Target, a DUF2203 domain-containing protein from Bacillales: MDVRLFTLAEANALLPELKIQLARLQALVRELEHRLEALHLKKKEYRKRKHAGSGGRPEYGTEDPFFLDESRIEFLRMEAELIIGNFKRNGVLLKSVFPGLLDFPSVVDGKQVLICWKEGEERATCYHGWHDGYQGRRPHPDA

Starting antibody Fv: VH: QVQLVQSGAEVKKPGASVKVSCKAFGYTFTDGYIHWVRQAPGQGLEWVGWILPSTGDTNYAQKFQGRVTMTRDTSISTAYMELSRLRSDDTAVYYCARSDWILMDFQIWGQGTMVTVSS VL: DIQMTQSPSSVSASVGDRVTIACRASESVRFRLNWYQQRPGKAPQLLIYAGSIRASGVPSRFSGSGSGTDFTLTINSLQPEDFATYYCQQVSPYSSTFGGGTKLEIK

Co-folded model of the target and the binder:
Amino acid sequence: MDVRLFTLAEANALLPELKIQLARLQALVRELEHRLEALHLKKKEYRKRKHAGSGGRPEYGTEDPFFLDESRIEFLRMEAELIIGNFKRNGVLLKSVFPGLLDFPSVVDGKQVLICWKEGEERATCYHGWHDGYQGRRPHPDA
Amino acid sequence: QVQLVQSGAEVKKPGASVKVSCKAFGYTFTDGYIHWVRQAPGQGLEWVGWILPSTGDTNYAQKFQGRVTMTRDTSISTAYMELSRLRSDDTAVYYCARSDWILMDFQIWGQGTMVTVSS
Amino acid sequence: DIQMTQSPSSVSASVGDRVTIACRASESVRFRLNWYQQRPGKAPQLLIYAGSIRASGVPSRFSGSGSGTDFTLTINSLQPEDFATYYCQQVSPYSSTFGGGTKLEIK
């Protein structure tokens, strides 16, 4: 795998599009969790009604009343995975979704490092070593 | 078509290390997590940790922290788990498994690698 | 760490029976619970994810229910091929824990 290397300027030039993709990913994950909660409640209610109406007879899978709900959840999962793939295709490391945390492979003073951006920051201004993480970040010399 | 293929069985002495490989076929290796799960003879499943092949990030179960190292080589779509300072109760079948980022269900499992630790 | 308590540890049943396996988490895992089937000498296979959704290719006689801390796997109309051990699993980016397993023996 070829590692794309970014200057600070290149990372910041790409960042507006990445913010849009991150917001889309966050919205998809939130919708997915919401639909899973709703599906749980629907299945709970269905089981209560079926039990009362059937006198406790076991349900056998003749009709799947949740097929459309479950299909939508799988579609949302697939869409979220495609957006995660967009970060990879741009050579950007998605380190966290909530809050968003992006690393851009780079070189500072001849050493391979990661330019770091956290959701809420206007621009990327810091970097850290590959093993230091966000907490070890320091100002980028070109910031 | 999608599969994870693991390296062969290993016999080790106490105090040694073992490195098990897990090669991915039929999907993009950098999509999702690779997990490692072990199962001692006659026992249940025990999660060892995960590696995220796209970033190299890892997360280990507390029990294995300090003894396990997970790595990958994206050029050959292969994940590795190395367990050091082996003892007899590390005797188990070691599985790799793939999950997505989102729901983390273990959709695809390797065939397992038997690691036997005996003097 | 989240503990997963699975019961019963074993069950013996006849072809055609209905079996229910319980799994309890020590704290809420919301919907993040999976079920696996493991036949002797084989790797586990995913049956149910997100508490209640059947994985692709899993027969409709398998169903999962629950959220939060209490989950069940139900097998309706047992078949001879259902002889296996079943595991629940909680998942998160931070950790994963399996239940102790339930061995299902067909009479």

The site is mostly helical, with hydrophobic residues such as L32, L36 and I84 among charged ones such as E33, R77, E81 and K88. A strand contributes L93, L94 and K95. Antibody residues are marked VH or VL and numbered sequentially along each chain, while unmarked residues belong to the target.

All structures and binding outcomes here are predictions, with no affinity measurements behind them. Each variant is built on and compared with the template, meaning the best design so far.

Is the variant with VH W101K and VL A50I a poorer binder than the template?

Result: Yes, it is predicted to be far poorer. In the template, VH W101 of CDR-H3 rests against I84 and L94 and hydrogen-bonds to E81 through its backbone, while VL A50 of CDR-L2 just grazes L36. The variant cannot be placed reliably on the target. Lysine may suit the hydrophobic patch badly, or isoleucine may crowd L36, but their effects cannot be separated.

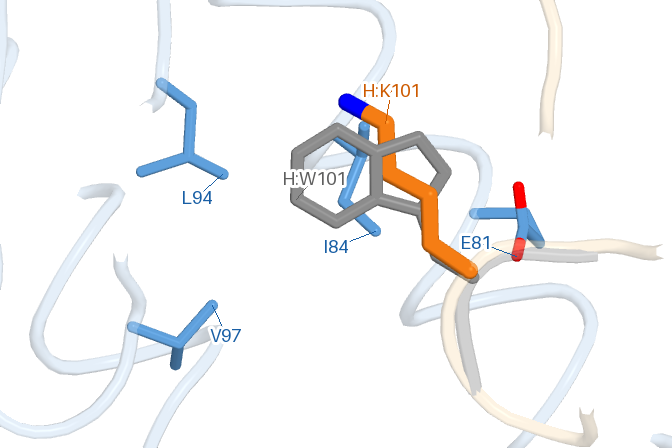
VH W101K is laid onto the template's pose near E81, I84 and L94, with the old side chain gray, the new one orange and target residues blue. Only one of the repeated predictions is pictured each time, with dashes for its possible hydrogen bonds; the text goes by what most predictions agree on, which may be fewer bonds.

Does VL F31N do anything to binding?

Result: Yes, it greatly weakens predicted binding. The phenylalanine in CDR-L1 lies against E33 and L36, and with asparagine there is no dependable model of the complex. A small polar amide probably cannot replace the ring's nonpolar cover over L36.

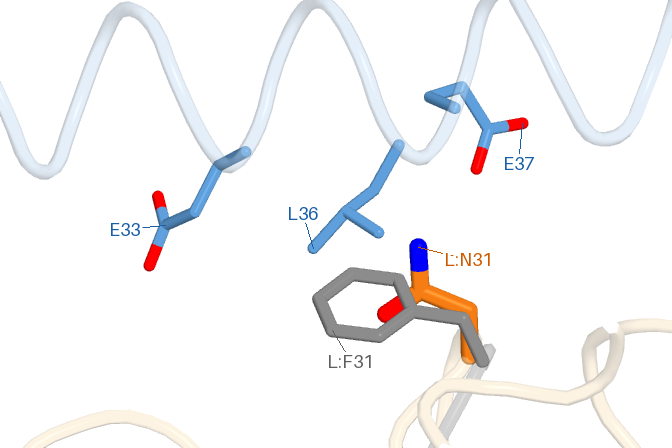
VL F31N is shown with E33, L36 and E37.

Suppose VH S54R and VH D105A are introduced together. What happens to binding?

Result: Predicted binding falls sharply. VH S54 in CDR-H2 has no lasting target contact, whereas VH D105 in CDR-H3 forms a salt bridge with R77. The variant's binding position is uncertain. Losing that bridge is a plausible cause, as is bringing arginine near the positive K88.

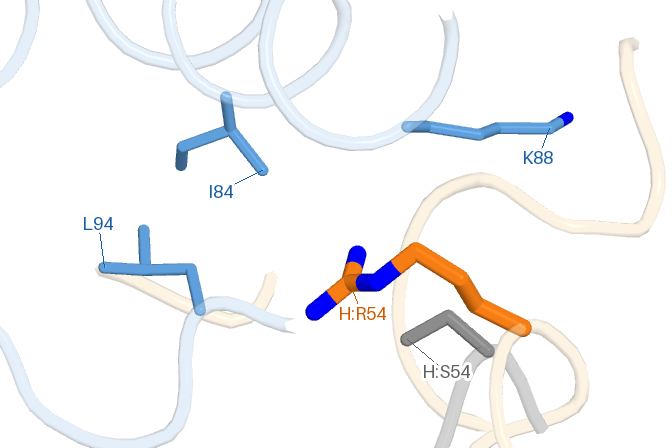
VH S54R is shown with I84, K88 and L94.

Is the VH D100E variant a poorer binder than the template?

Result: Yes, it is computed to be much poorer. This CDR-H3 aspartate fits against R77 and E81, forming a salt bridge with the arginine while sitting close to the glutamate's like charge. The replacement keeps the charge but adds a methylene, and no trustworthy pose emerges. This suggests little room for a longer acid.

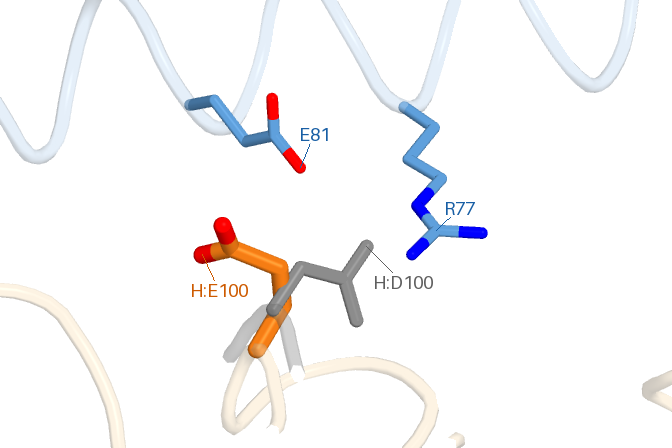
VH D100E is shown with R77 and E81.

Does VH D100N affect binding at all?

Result: Yes, modelled binding is far weaker. Asparagine still touches R77 but loses the salt bridge and the packing against E81. Among other shifts, VH I102 gains a backbone hydrogen bond to E81, VL S52 loses a hydrogen bond to K43, and VL R18 approaches the similarly charged R47. Pairing with R77 apparently matters more than relieving repulsion from E81. The starting design remains the template.

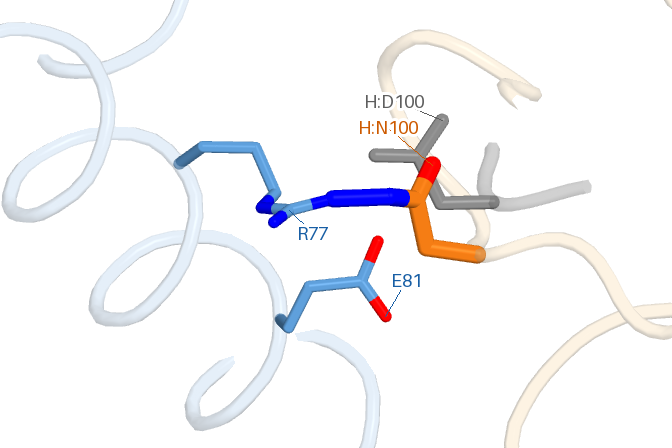
VH D100N is shown with R77 and E81.

What happens to binding if VH S54Y is introduced?

Result: Predicted binding increases. Where serine makes no steady contact, tyrosine reaches from CDR-H2 to lie against K88 and L93 and hydrogen-bond to the backbone of K88 and V92. Its ring probably fills unused space while delivering the hydroxyl to the target's main chain. This variant becomes the template.

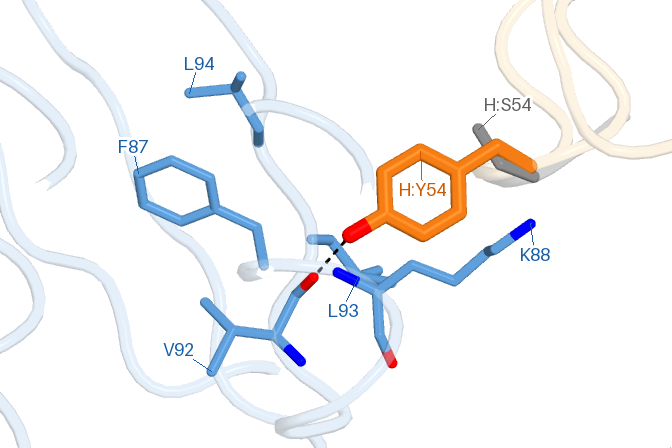
VH S54Y is shown with F87, K88, V92, L93 and L94.

Is the VH T30F variant a poorer binder than the template?

Result: No, it is predicted to be about equivalent. Threonine in CDR-H1 hydrogen-bonds to K88, and phenylalanine keeps a link to that lysine through its backbone. VL S67 also picks up a hydrogen bond to H40. The ring finds no packing partner, which may be why it adds nothing, and the replacement is not kept.

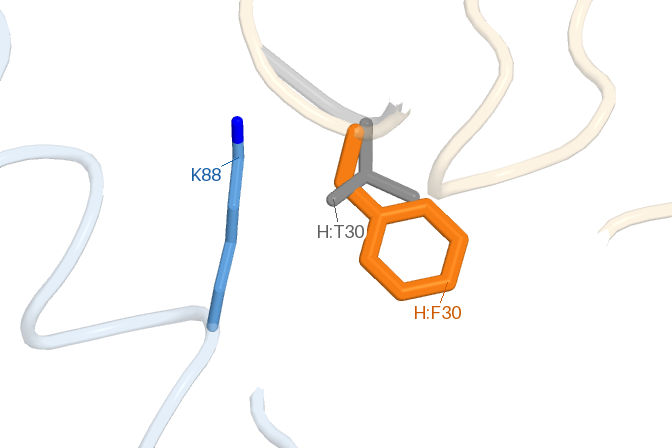
VH T30F is shown with K88.

Does VH T55V do anything to binding?

Result: Not really, the prediction is neutral. This CDR-H2 threonine leans on K95 in the template, while valine leans on L93. Elsewhere, VL F31 gains contact with E37 and VL S67 a hydrogen bond to H40. The similar shapes of threonine and valine seem to serve equally well, and the template is unchanged.

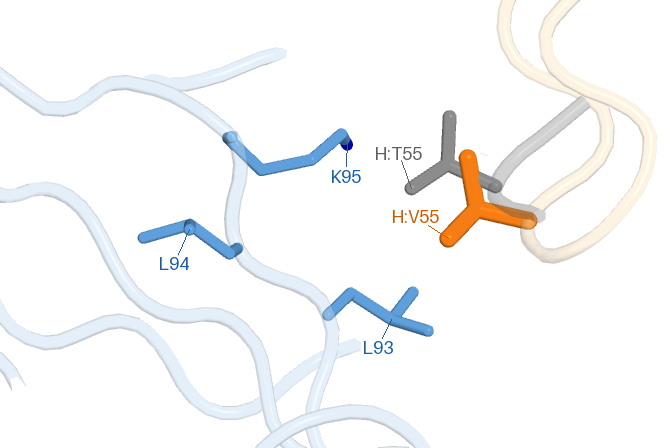
VH T55V is shown with L93, L94 and K95.

Suppose VH Y54T and VH W101F go in together. What happens to binding?

Result: Computed binding decreases. Threonine only brushes K88, giving up tyrosine's hydrogen bonds to the target backbone and its contact with L93. Phenylalanine preserves the template's contacts with E81 and I84 and adds K88. VH I102 gains contacts with E81 and I84, while VL R30 loses its salt bridge to E37. Given tyrosine's earlier benefit, its removal is the likelier cause. Neither replacement is kept from this variant.

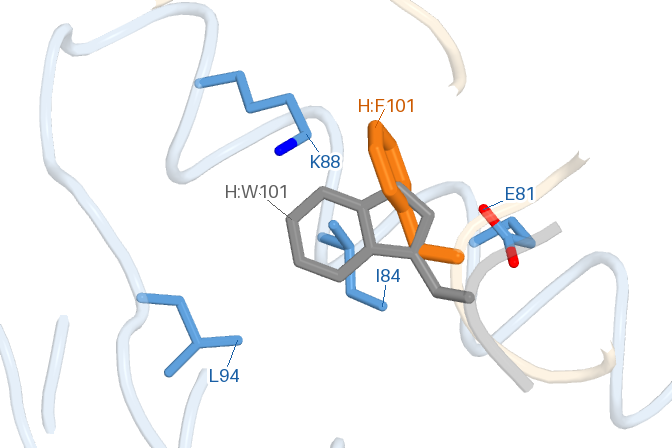
VH W101F is shown with E81, I84, K88 and L94.

Is the variant with VH Y33F and VH W101F a poorer binder than the template?

Result: No, it is predicted to be a better binder. VH position 33 in CDR-H1 has no regular target contact with either ring. VH F101, like tryptophan, sits against E81 and I84 and hydrogen-bonds to E81 through its backbone. VL S67 gains a hydrogen bond to H40, but that also happens in neutral variants. The contacts do not explain the improvement, and neither replacement can be credited alone. Both enter the template.

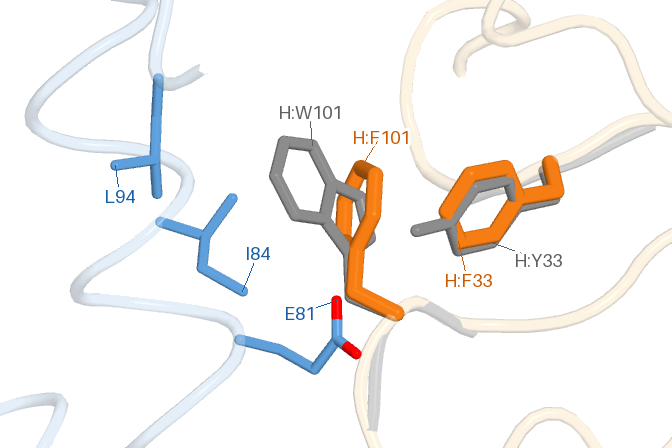
VH W101F and VH Y33F are shown with E81, I84 and L94.

Does VH L52N change binding at all?

Result: Yes, it strengthens predicted binding. Neither leucine nor asparagine at this CDR-H2 position holds a contact with the target, although VL R32 gains a salt bridge with E33. The effect may be indirect, perhaps through the shape of the loop. VH L52N is carried forward.

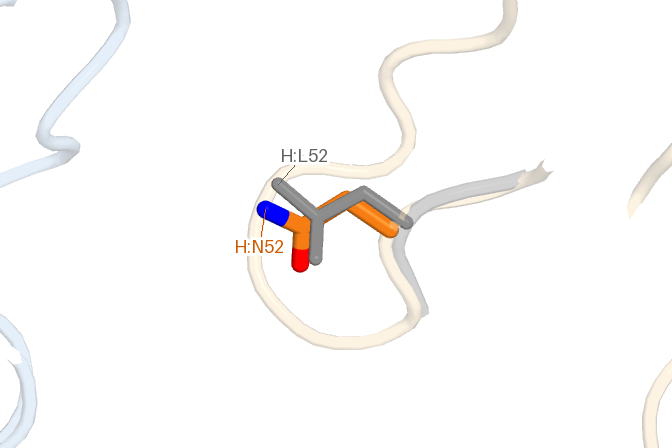
VH L52N is shown with no target residue close enough to draw.

What happens to binding if VH D57T and VH F101W are introduced?

Result: Modelled binding drops steeply. VH D57 in CDR-H2 lies against K95 and forms a salt bridge with it, whereas threonine scarcely reaches it. Tryptophan retains I84 but loses the packing and backbone hydrogen bond with E81, and VH D100 and VH I102 also lose contacts there. Both the missing charge pair and a looser CDR-H3 may contribute.

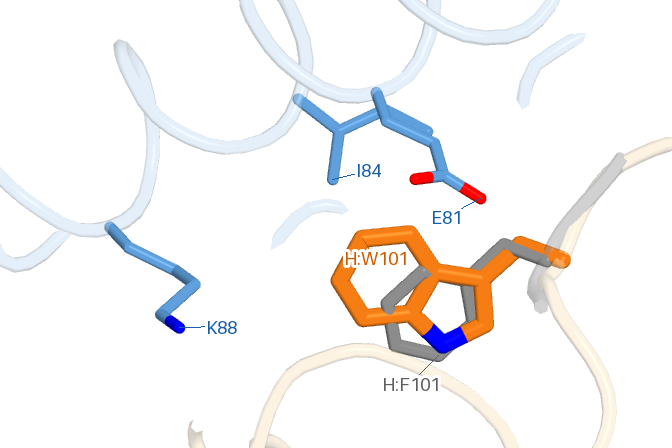
VH F101W is shown with E81, I84 and K88.

Is the VH L103Y variant a poorer binder than the template?

Result: Yes, it is expected to be far poorer. Leucine in CDR-H3 nestles against L32 and R77, while tyrosine keeps R77 but trades L32 for L36. CDR-L2 gains contacts with L36, yet VH F101 loses its packing on E81, VL F31 its packing on E33, and VL R30 its bridge to E37. The larger side chain seems to push neighbouring loops out of their fit.

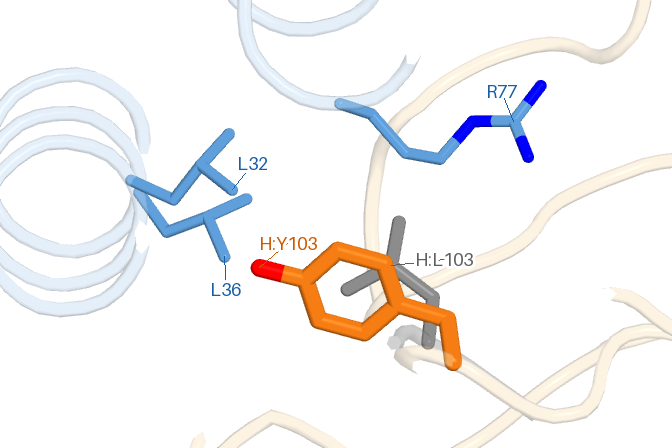
VH L103Y is shown with L32, L36 and R77.

Does VL F31L do anything to binding?

Result: Not really, it is computed to be neutral. Leucine keeps phenylalanine's contact with L36 and touches E37 and H40 in place of E33, while VL Y49 loses its packing against E74. Set beside the asparagine variant, this suggests that hydrophobic bulk matters here more than aromaticity. The template keeps phenylalanine.

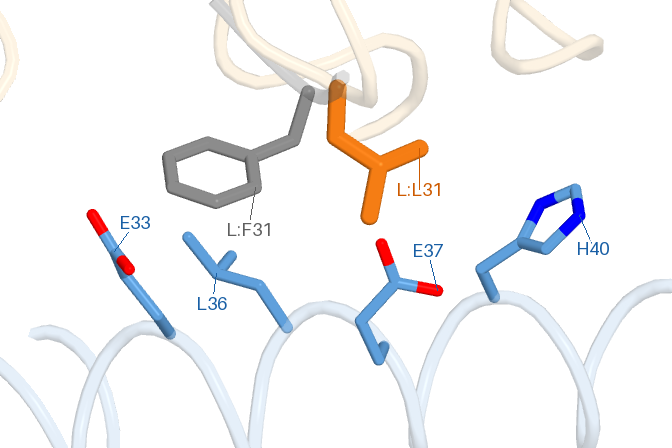
VL F31L is shown with E33, L36, E37 and H40.

Suppose VL S52D is introduced. What happens to binding?

Result: Predicted binding stays about the same. Serine in CDR-L2 already touches K43 and hydrogen-bonds to it through both side chain and backbone. Aspartate exchanges the side-chain bond for a salt bridge and adds a hydrogen bond to H40. However, packing is lost between VH D100 and E81 and between VL Y49 and E74. Those losses, or the cost of stripping water from a charge, may cancel the gains. Serine stays.

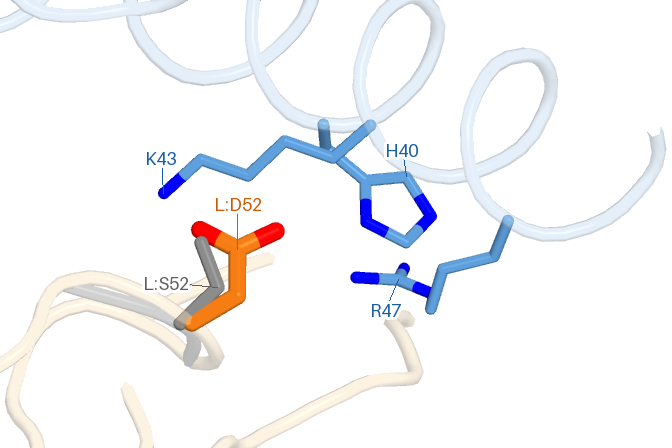
VL S52D is shown with H40, K43 and R47.

Is the VL F31Y variant a poorer binder than the template?

Result: No, it is modelled as roughly equivalent. Tyrosine covers E33 and L36 as phenylalanine does and adds a hydrogen bond to E33. That bond may merely replace one with water, leaving the ring to do the same work as before. The replacement is not adopted.

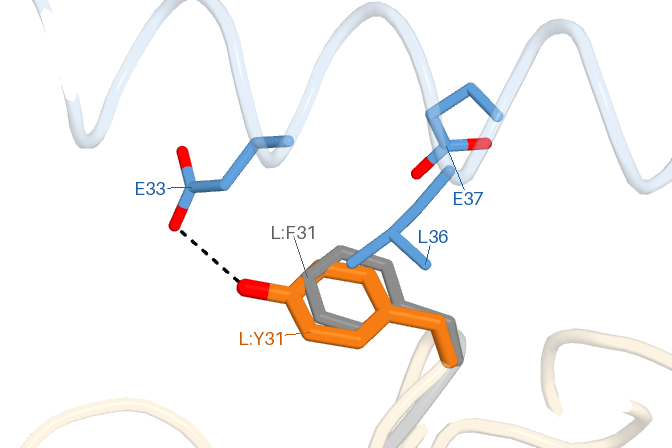
VL F31Y is shown with E33, L36 and E37.

The best design overall carries VH Y33F, VH L52N, VH S54Y and VH W101F. It is predicted to bind far better than the starting design, and its interface is modelled with confidence.

Final antibody Fv: VH: QVQLVQSGAEVKKPGASVKVSCKAFGYTFTDGFIHWVRQAPGQGLEWVGWINPYTGDTNYAQKFQGRVTMTRDTSISTAYMELSRLRSDDTAVYYCARSDFILMDFQIWGQGTMVTVSS VL: DIQMTQSPSSVSASVGDRVTIACRASESVRFRLNWYQQRPGKAPQLLIYAGSIRASGVPSRFSGSGSGTDFTLTINSLQPEDFATYYCQQVSPYSSTFGGGTKLEIK

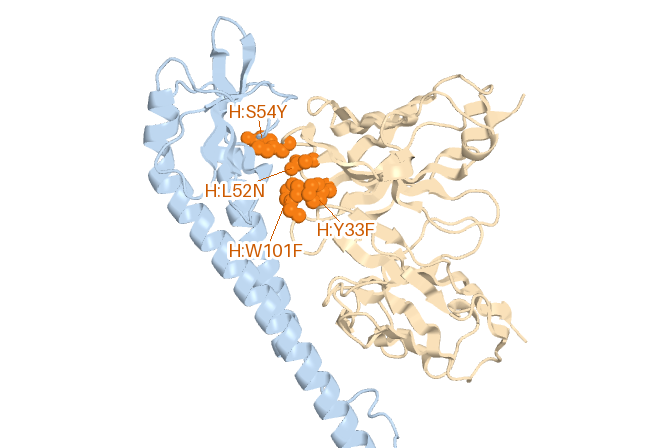
The whole final complex is shown with the target pale blue, the binder pale orange and the side chains that differ from the start as orange spheres.

For this target, the predictions favor a CDR-H3 that combines acids with well-fitted hydrophobic side chains. VH D100 and VH D105 pair with R77, and at VH 100 both charge and short length appear necessary. VH F101 and VH I102 cover I84 while their backbones bond to E81, and VH L103 fits against L32 and R77.

In CDR-H2, they favor tyrosine at VH 54 to reach the backbone of K88 and V92, asparagine over leucine at VH 52, and probably an acid at VH 57 facing K95. Phenylalanines at VH 33 and VH 101 are supported as a pair. VL 31 needs a sizeable hydrophobic surface against L36, whether from phenylalanine, leucine or tyrosine. Beside it, VL R30 and VL R32 meet the acidic patch of E33 and E37.

The replacements tried at VH 30, VH 55 and VL 52 make little predicted difference, so an added polar contact is no guarantee of improvement. The predictions argue against lengthening or neutralizing VH D100, enlarging VH L103 to tyrosine, or putting a small polar residue such as asparagine at VL 31. With less certainty, because these replacements come only in pairs, they also disfavor lysine at VH 101 and removing the acids at VH 57 and VH 105.